The target is Hfq, a bacterial RNA chaperone: MVKTKINIQDQYLNNVRREKAQVSVRLVSGVDLEGSLKAFDNFCVVLKSGDTYHLLYKHAIESVRPFTPLKKFEAIYENF

The starting binder is an antibody Fv: VH: QVQLQESGPGLVAPSQSLSITCTVSGFSIRYKSANWVRQPPGKGLEWLGMILTNGDTAYNSALKSRLSISKDNSKSQVFLKMNSLHTDDTARYYCARFLWSRGAYWGQGTTLTVSS VL: DIVLTQSPASLSASVGETVTITCRASGNIYGELAWYQQKQGKSPQLLVYYASNLDDGVPSRFSGSGSGTQYSLKINSLQPDDFGSYYCQHYYYPPWTFGGGTKLEIK

A model of the two together, with the target as the first chain:
Amino acid sequence: MVKTKINIQDQYLNNVRREKAQVSVRLVSGVDLEGSLKAFDNFCVVLKSGDTYHLLYKHAIESVRPFTPLKKFEAIYENF
Amino acid sequence: QVQLQESGPGLVAPSQSLSITCTVSGFSIRYKSANWVRQPPGKGLEWLGMILTNGDTAYNSALKSRLSISKDNSKSQVFLKMNSLHTDDTARYYCARFLWSRGAYWGQGTTLTVSS
Amino acid sequence: DIVLTQSPASLSASVGETVTITCRASGNIYGELAWYQQKQGKSPQLLVYYASNLDDGVPSRFSGSGSGTQYSLKINSLQPDDFGSYYCQHYYYPPWTFGGGTKLEIK
């Protein structure tokens, strides 16, 4: 395994997906979306909200807030 | 524009079950979670539970053995069921839409009286 | 479960006074706290979310503050329309809970 520079964004989003966490996503516009993270890349996040898959551009996202703790993520990063 | 309207039986005997329906408009429960809260006469507010967009639920710890929350997205309805009713369950029951970056928007509530 | 301890349980004050209601959480809720006002016979109405943000249409004489486990709602220059009950509520991780309420009466 090649260890690269820590990318907190990728680590966080991967744990949201891996733990299948339901999240609230706040957009910079003030809009709240609720759903599950299905995919992401360098520029975008795909959020399933209800029956709809939203392609969200990362620059439009203010925060991603899971409804329950990300236990595996917190265990990895509690010693920041 | 956003409306939540609760409807229920009004009067129920002890030991029986409660079923209350919340009908929503102006938003979709496909995309937003819903909550239930109650208030006994002259007393404070008590959170009962929530249902997330995917159907996952969370409940008040003291009441969870008696509670069930479900929904029907196509009818825009959220359901509260409570078993083994006591007179202490007499209260006004509210449903609410909660936005995480903001607080709750409440229905007008429906009164349940548990009495012989 | 996080318990919210709200004080005082009741409060009497005159028009024009400034009052403060406190809400103490049994664990850190990271500012995920709302304040509601409830008039007799009515549904609760949101006043403050995220500890300090006023909801639309709420007069600026209301203010929320706090962090960690300690939160407060302040009402400056109390008006007759402000009497009623006030509740704090956390919305950190479920289960969610309300404070016990504060009944505000005008002298």

The site spans strand residues Ser24, Arg26, Asp32, Glu34, Gly35, Ser49, Thr52, His54, Arg65 and Pro66, and loop residues Gln22, Gly50, Phe67, Thr68 and Pro69. Binder residues carry H: for the heavy chain or L: for the light, numbered sequentially along each; unprefixed residues belong to Hfq. Every structure and outcome here is a computer prediction, with nothing measured.

What happens with L:Pro94→Ile, in CDR-L3? Predicted binding is about level with the start. Proline only grazes Phe67, whereas isoleucine packs against Phe67 and Thr68 and, having a backbone NH, makes a main-chain hydrogen bond with Phe67. The extra contacts bring no clear gain, and proline stays.

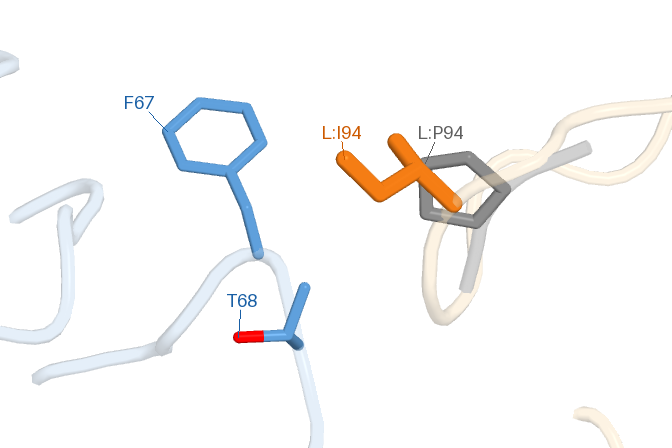
L:Pro94→Ile beside Phe67 and Thr68, with the old side chain gray, the new one orange and target residues blue. Throughout, dashed lines are the polar contacts of just the one model drawn; the text follows the consensus of the predictions, so the two can differ.

And next door, with L:Tyr93→His? This swap underperforms in silico. Tyrosine lies against Arg65, Phe67, Thr68 and Pro69, while the histidine variant cannot be placed reliably. A smaller, more polar ring probably covers that stretch less well.

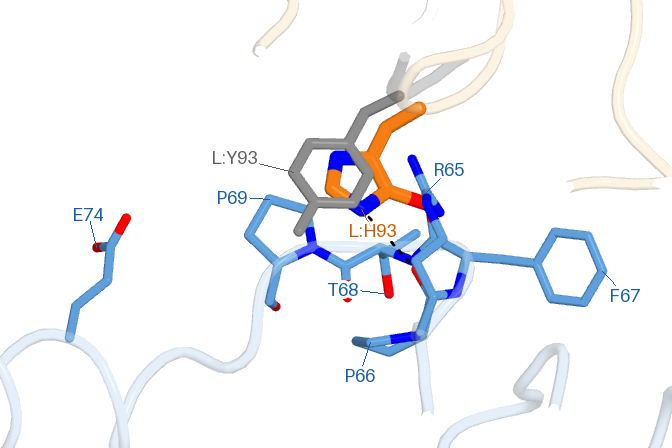
L:Tyr93→His with Arg65 through Pro69 and Glu74.

What does H:Phe98→Leu do in CDR-H3? The prediction hardly moves. Phenylalanine only brushes Glu34, and leucine makes no lasting contact, although H:Ser101 loses its packing on Arg26. The position seems peripheral, and the swap is set aside.

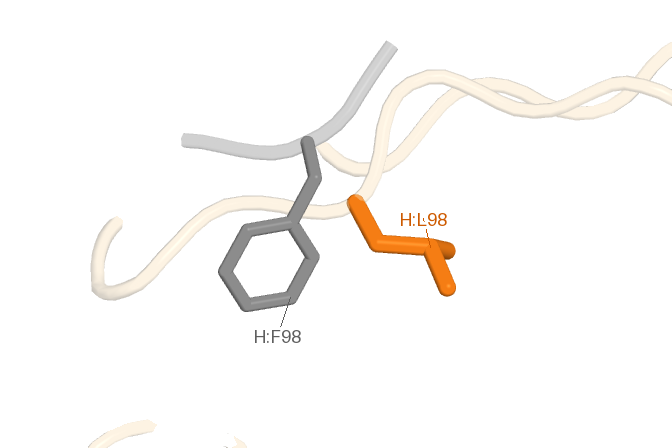
H:Phe98→Leu, with no target residue near enough to draw.

How does H:Asn54→Thr fare in CDR-H2? It is predicted to impair binding. Asparagine rests against Gln22, and with threonine the model finds no dependable arrangement. Branching close to the backbone may suit this loop poorly.

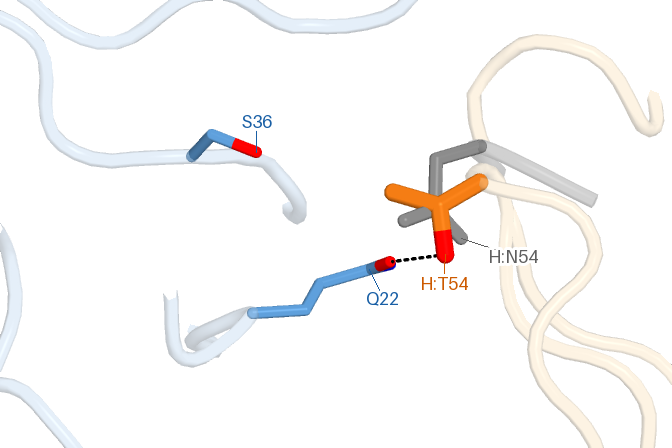
H:Asn54→Thr near Gln22 and Ser36.

What about H:Trp100→Tyr, in CDR-H3? It outperforms the start in silico and becomes the best design so far. Tryptophan packs against Ser24 and Arg65; tyrosine does too, but also reaches Phe67 and hydrogen-bonds to Arg65. A flat side chain with a polar tip seems to suit this mixed polar and aromatic patch.

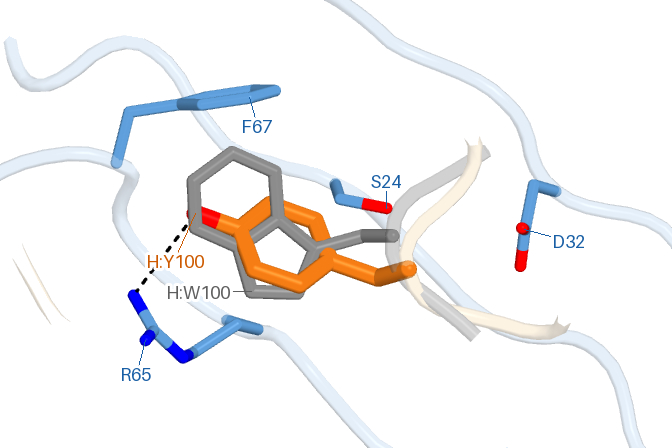
H:Trp100→Tyr among Ser24, Asp32, Arg65 and Phe67.

What if H:Arg30→Lys, L:Glu32→Tyr and L:Tyr92→Asp come together? They come out behind the best design so far in the prediction. In CDR-H1, lysine keeps arginine's salt bridge to Asp51 and adds packing on Gly50. In CDR-L1, L:Tyr32 trades a salt bridge with Arg65 for packing and a hydrogen bond, while L:Asp92 forms a salt bridge to Arg65 in place of a backbone hydrogen bond. These reasonable contacts do not explain the decline, and no single swap can be blamed.

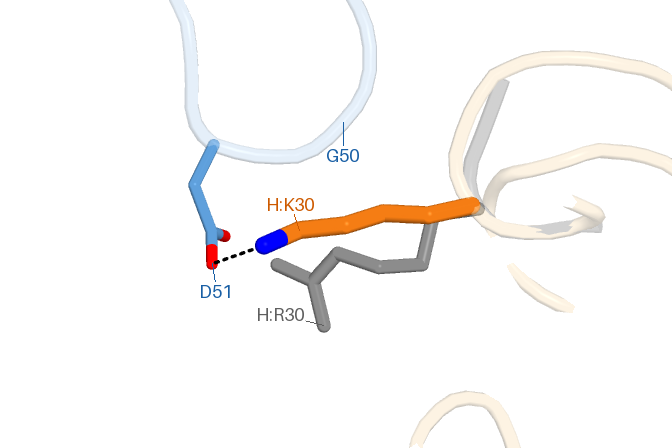
H:Arg30→Lys beside Gly50 and Asp51.

What comes of reversing a charge in CDR-H1 with H:Lys32→Glu? Binding is predicted to suffer. Lysine hydrogen-bonds to the backbone of the target's Asp32, whereas glutamate merely skims Glu34. H:Thr53 gains contacts with Glu34, but they apparently cannot make up for a lost bond and an acid placed near two others.

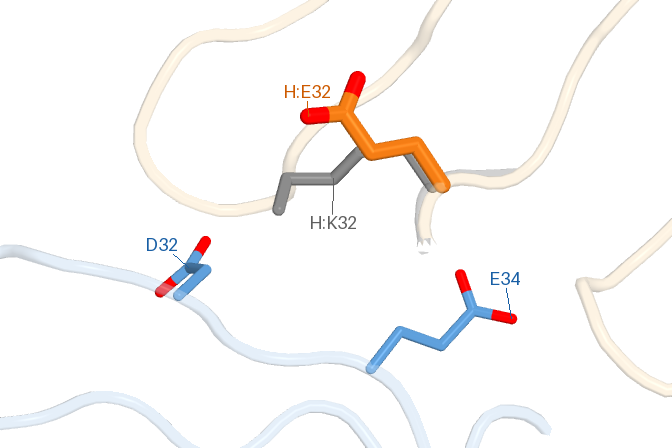
H:Lys32→Glu near the target's Asp32 and Glu34.

Where does H:Tyr100→Lys lead? It underperforms badly in silico. Tyrosine's contacts with Ser24, Arg65 and Phe67 give way to a complex too uncertain to read. A thin, flexible chain plausibly cannot replace the ring's broad packing surface.

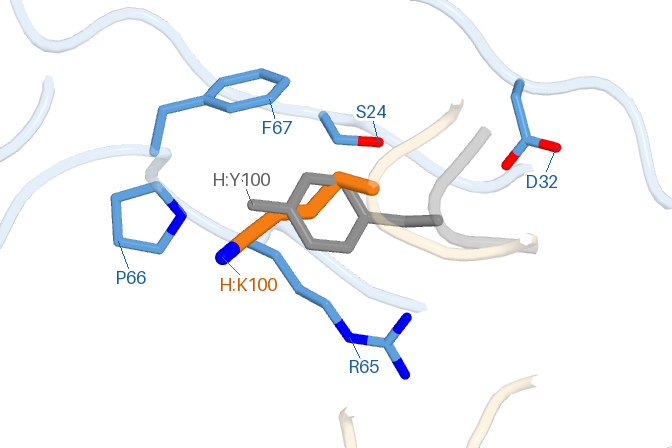
H:Tyr100→Lys among Ser24, Asp32, Arg65, Pro66 and Phe67.

Does H:Arg30→Ser make a difference? The prediction is essentially unchanged. The salt bridge to Asp51 disappears, and serine makes a main-chain hydrogen bond with Gly50. Either that compensates or the bridge is worth little; arginine stays.

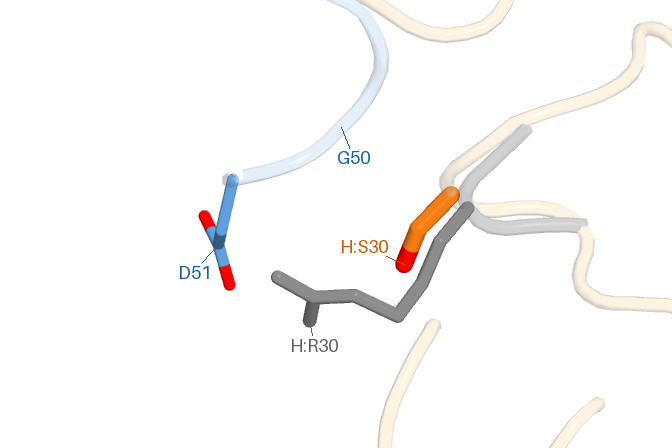
H:Arg30→Ser beside Gly50 and Asp51.

How is H:Leu52→Tyr received in CDR-H2? It comes out far behind in the prediction. Leucine packs against Gln22 and Phe67, and the tyrosine variant has no trustworthy fit. Its added length and polar hydroxyl may be hard to accommodate there.

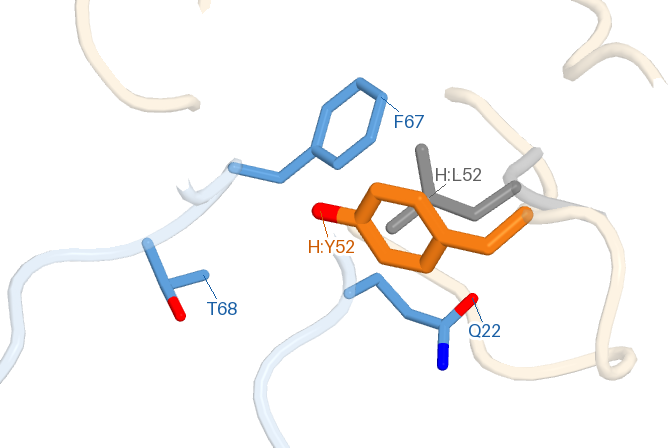
H:Leu52→Tyr with Gln22, Phe67 and Thr68.

What follows from H:Ser101→Glu, in CDR-H3? It is predicted to impair binding severely. Serine packs on Arg26 and hydrogen-bonds to Asp32 through both side chain and backbone; glutamate leaves the binding geometry unresolved. Although Arg26 could offer a salt bridge, the longer acid would probably crowd and repel Asp32.

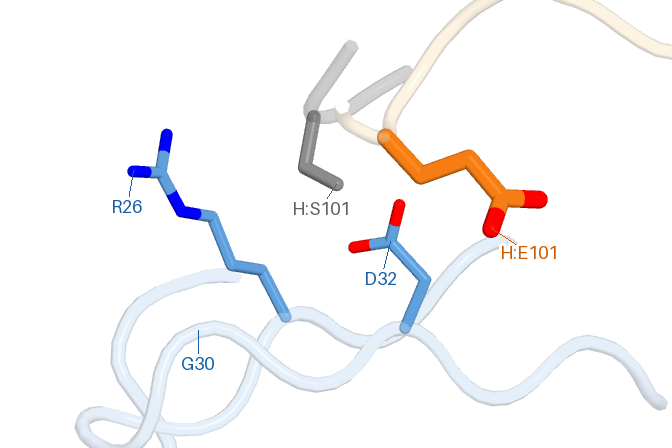
H:Ser101→Glu laid onto the earlier design's pose, with Arg26, Gly30 and Asp32.

What about H:Thr53→Phe, H:Asn54→Phe and H:Tyr100→Phe at once? The trio underperforms by a wide margin in silico. Beforehand, H:Thr53 lightly touches Gln22, Glu34 and Gly35, H:Asn54 rests on Gln22, and H:Tyr100 hydrogen-bonds to Arg65; afterwards, none can be located with confidence. Bulk in CDR-H2 or the missing hydroxyl could be responsible, and this trial cannot separate them.

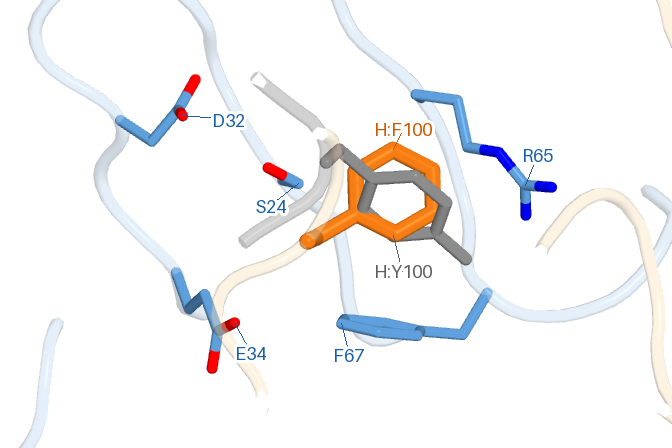
H:Tyr100→Phe among Ser24, Asp32, Glu34, Arg65 and Phe67.

How do H:Leu52→Phe, L:Glu32→Tyr and L:Pro94→Leu do together? They are predicted to improve binding, and all three enter the best design so far. H:Phe52 keeps leucine's partners, Gln22 and Phe67, with a ring that lacks tyrosine's hydroxyl. L:Tyr32 again replaces the Arg65 salt bridge with packing and a hydrogen bond. L:Leu94 packs against Phe67 and Thr68 and makes the main-chain bond to Phe67 that proline cannot.

Nearby, H:Tyr31 shifts from Gly50 to Thr52, H:Thr53 bonds to the Gly50 backbone and L:Tyr93 reaches Pro66, while H:Asn54 loses its packing on Gln22 and L:Tyr92 its bond to Arg65. Credit belongs to the set: L:Tyr32 also appeared in a losing combination, and isoleucine at L:94 made similar contacts to little effect.

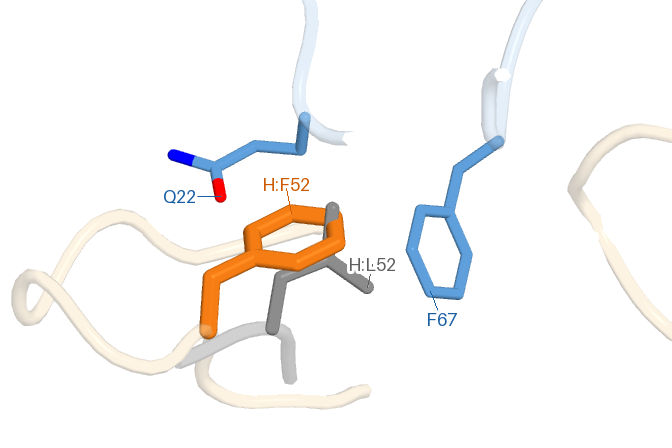
H:Leu52→Phe beside Gln22 and Phe67.

What happens with H:Tyr31→Trp, H:Met50→Arg and H:Phe52→Gly? This combination falls far behind in the prediction. H:Trp31 preserves tyrosine's contacts with Ser49 and Thr52, and H:Arg50 still packs on Phe67 while adding a salt bridge to Glu34. Glycine, however, gives up the packing against Gln22 and Phe67. H:Thr53 moves its bond from Gly50 to Glu34 and H:Asn54 finds Lys48, but H:Lys32 and H:Ser33 lose hydrogen bonds to Asp32 and Glu34. The gap at H:52 is a plausible cause, though it is not tested alone.

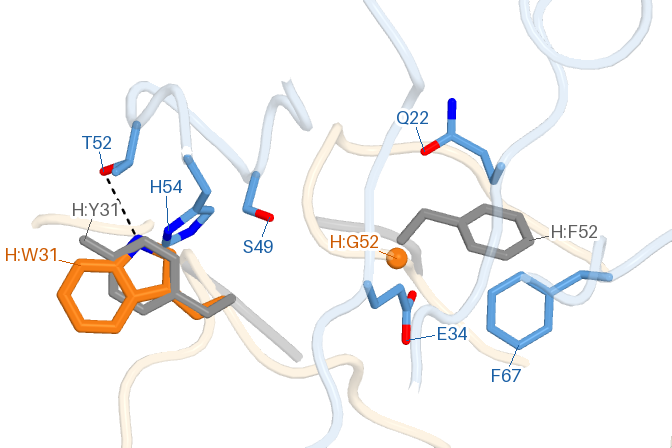
H:Tyr31→Trp and H:Phe52→Gly with Gln22, Glu34, Ser49, Thr52, His54 and Phe67.

And H:Lys32→Arg with H:Leu99→Arg and L:Tyr32→Phe? Together they are predicted to impair binding. H:Arg32 keeps the bond to the Asp32 backbone, and H:Arg99 in CDR-H3, like leucine before it, hardly meets the target. L:Phe32 still packs on Arg65 but has no hydroxyl to bond with it. The backbones of L:Tyr91 and L:Tyr92 gain bonds to Arg65, while H:Tyr31 loses its bond to Thr52. The lost bonds may matter, but the individual effects remain unknown.

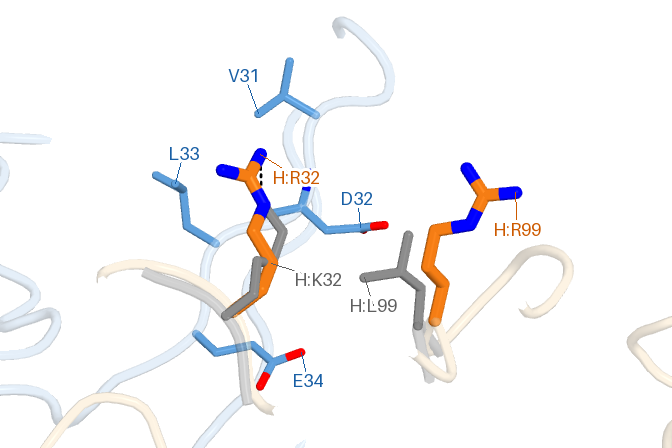
H:Lys32→Arg and H:Leu99→Arg near the target's Val31, Asp32, Leu33 and Glu34.

What does H:Tyr100→Arg bring? It outperforms the best design so far in silico and is kept. Arginine retains the packing on Ser24, Arg65 and Phe67, bonds to Arg65 through its own backbone, and adds a hydrogen bond to the backbone of Pro66. The L:Tyr91 backbone also bonds to Arg65. All this comes despite a like charge close to Arg65. Since lysine fared so poorly, the likely advantage is the flat, hydrogen-bonding guanidinium group rather than positive charge itself.

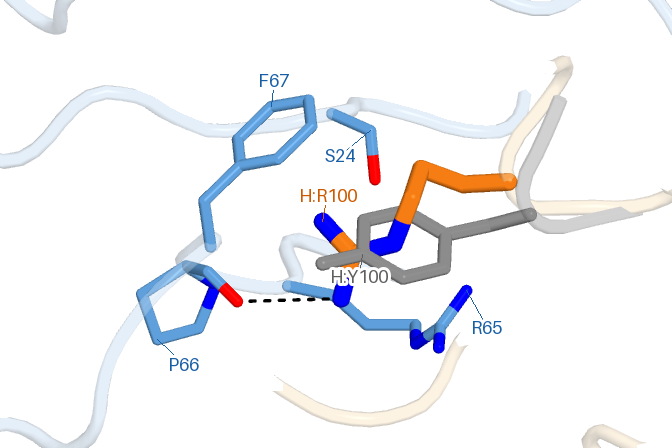
H:Tyr100→Arg among Ser24, Arg65, Pro66 and Phe67.

The best design overall carries H:Leu52→Phe, H:Trp100→Arg, L:Glu32→Tyr and L:Pro94→Leu. It comes out far ahead of the start in the prediction, with a confidently modelled interface.

Its sequence is: VH: QVQLQESGPGLVAPSQSLSITCTVSGFSIRYKSANWVRQPPGKGLEWLGMIFTNGDTAYNSALKSRLSISKDNSKSQVFLKMNSLHTDDTARYYCARFLRSRGAYWGQGTTLTVSS VL: DIVLTQSPASLSASVGETVTITCRASGNIYGYLAWYQQKQGKSPQLLVYYASNLDDGVPSRFSGSGSGTQYSLKINSLQPDDFGSYYCQHYYYLPWTFGGGTKLEIK

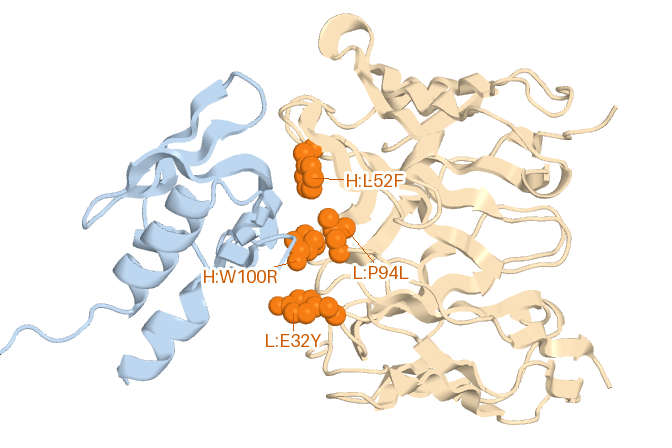
The whole final complex, with Hfq pale blue, the binder pale orange and side chains that differ from the start as orange spheres.

So what does this target want? The predictions favor broad coverage of Arg65 through Pro69, with Phe67 surrounded by H:Met50, H:Phe52, H:Arg100, L:Tyr93, L:Leu94 and L:Trp96. At H:100 they favor a flat side chain with a hydrogen-bonding tip, arginine ahead of tyrosine, and at L:93 tyrosine over histidine. Phenylalanine at H:52, tyrosine at L:32 and leucine at L:94 are supported as a group. Along the acidic strand, they favor keeping a hydrogen-bond donor at H:32 for the Asp32 backbone and a small polar serine at H:101, while H:Ser33 holds Glu34. H:30 and H:98 tolerate the single swaps tried.

The predictions argue against glutamate at H:32 or H:101, lysine at H:100, tyrosine at H:52 and threonine at H:54, and, less certainly, against emptying H:52 or loading H:53 and H:54 with aromatic rings. On this surface they appear to favor well-fitted packing and hydrogen bonds over simply adding salt bridges.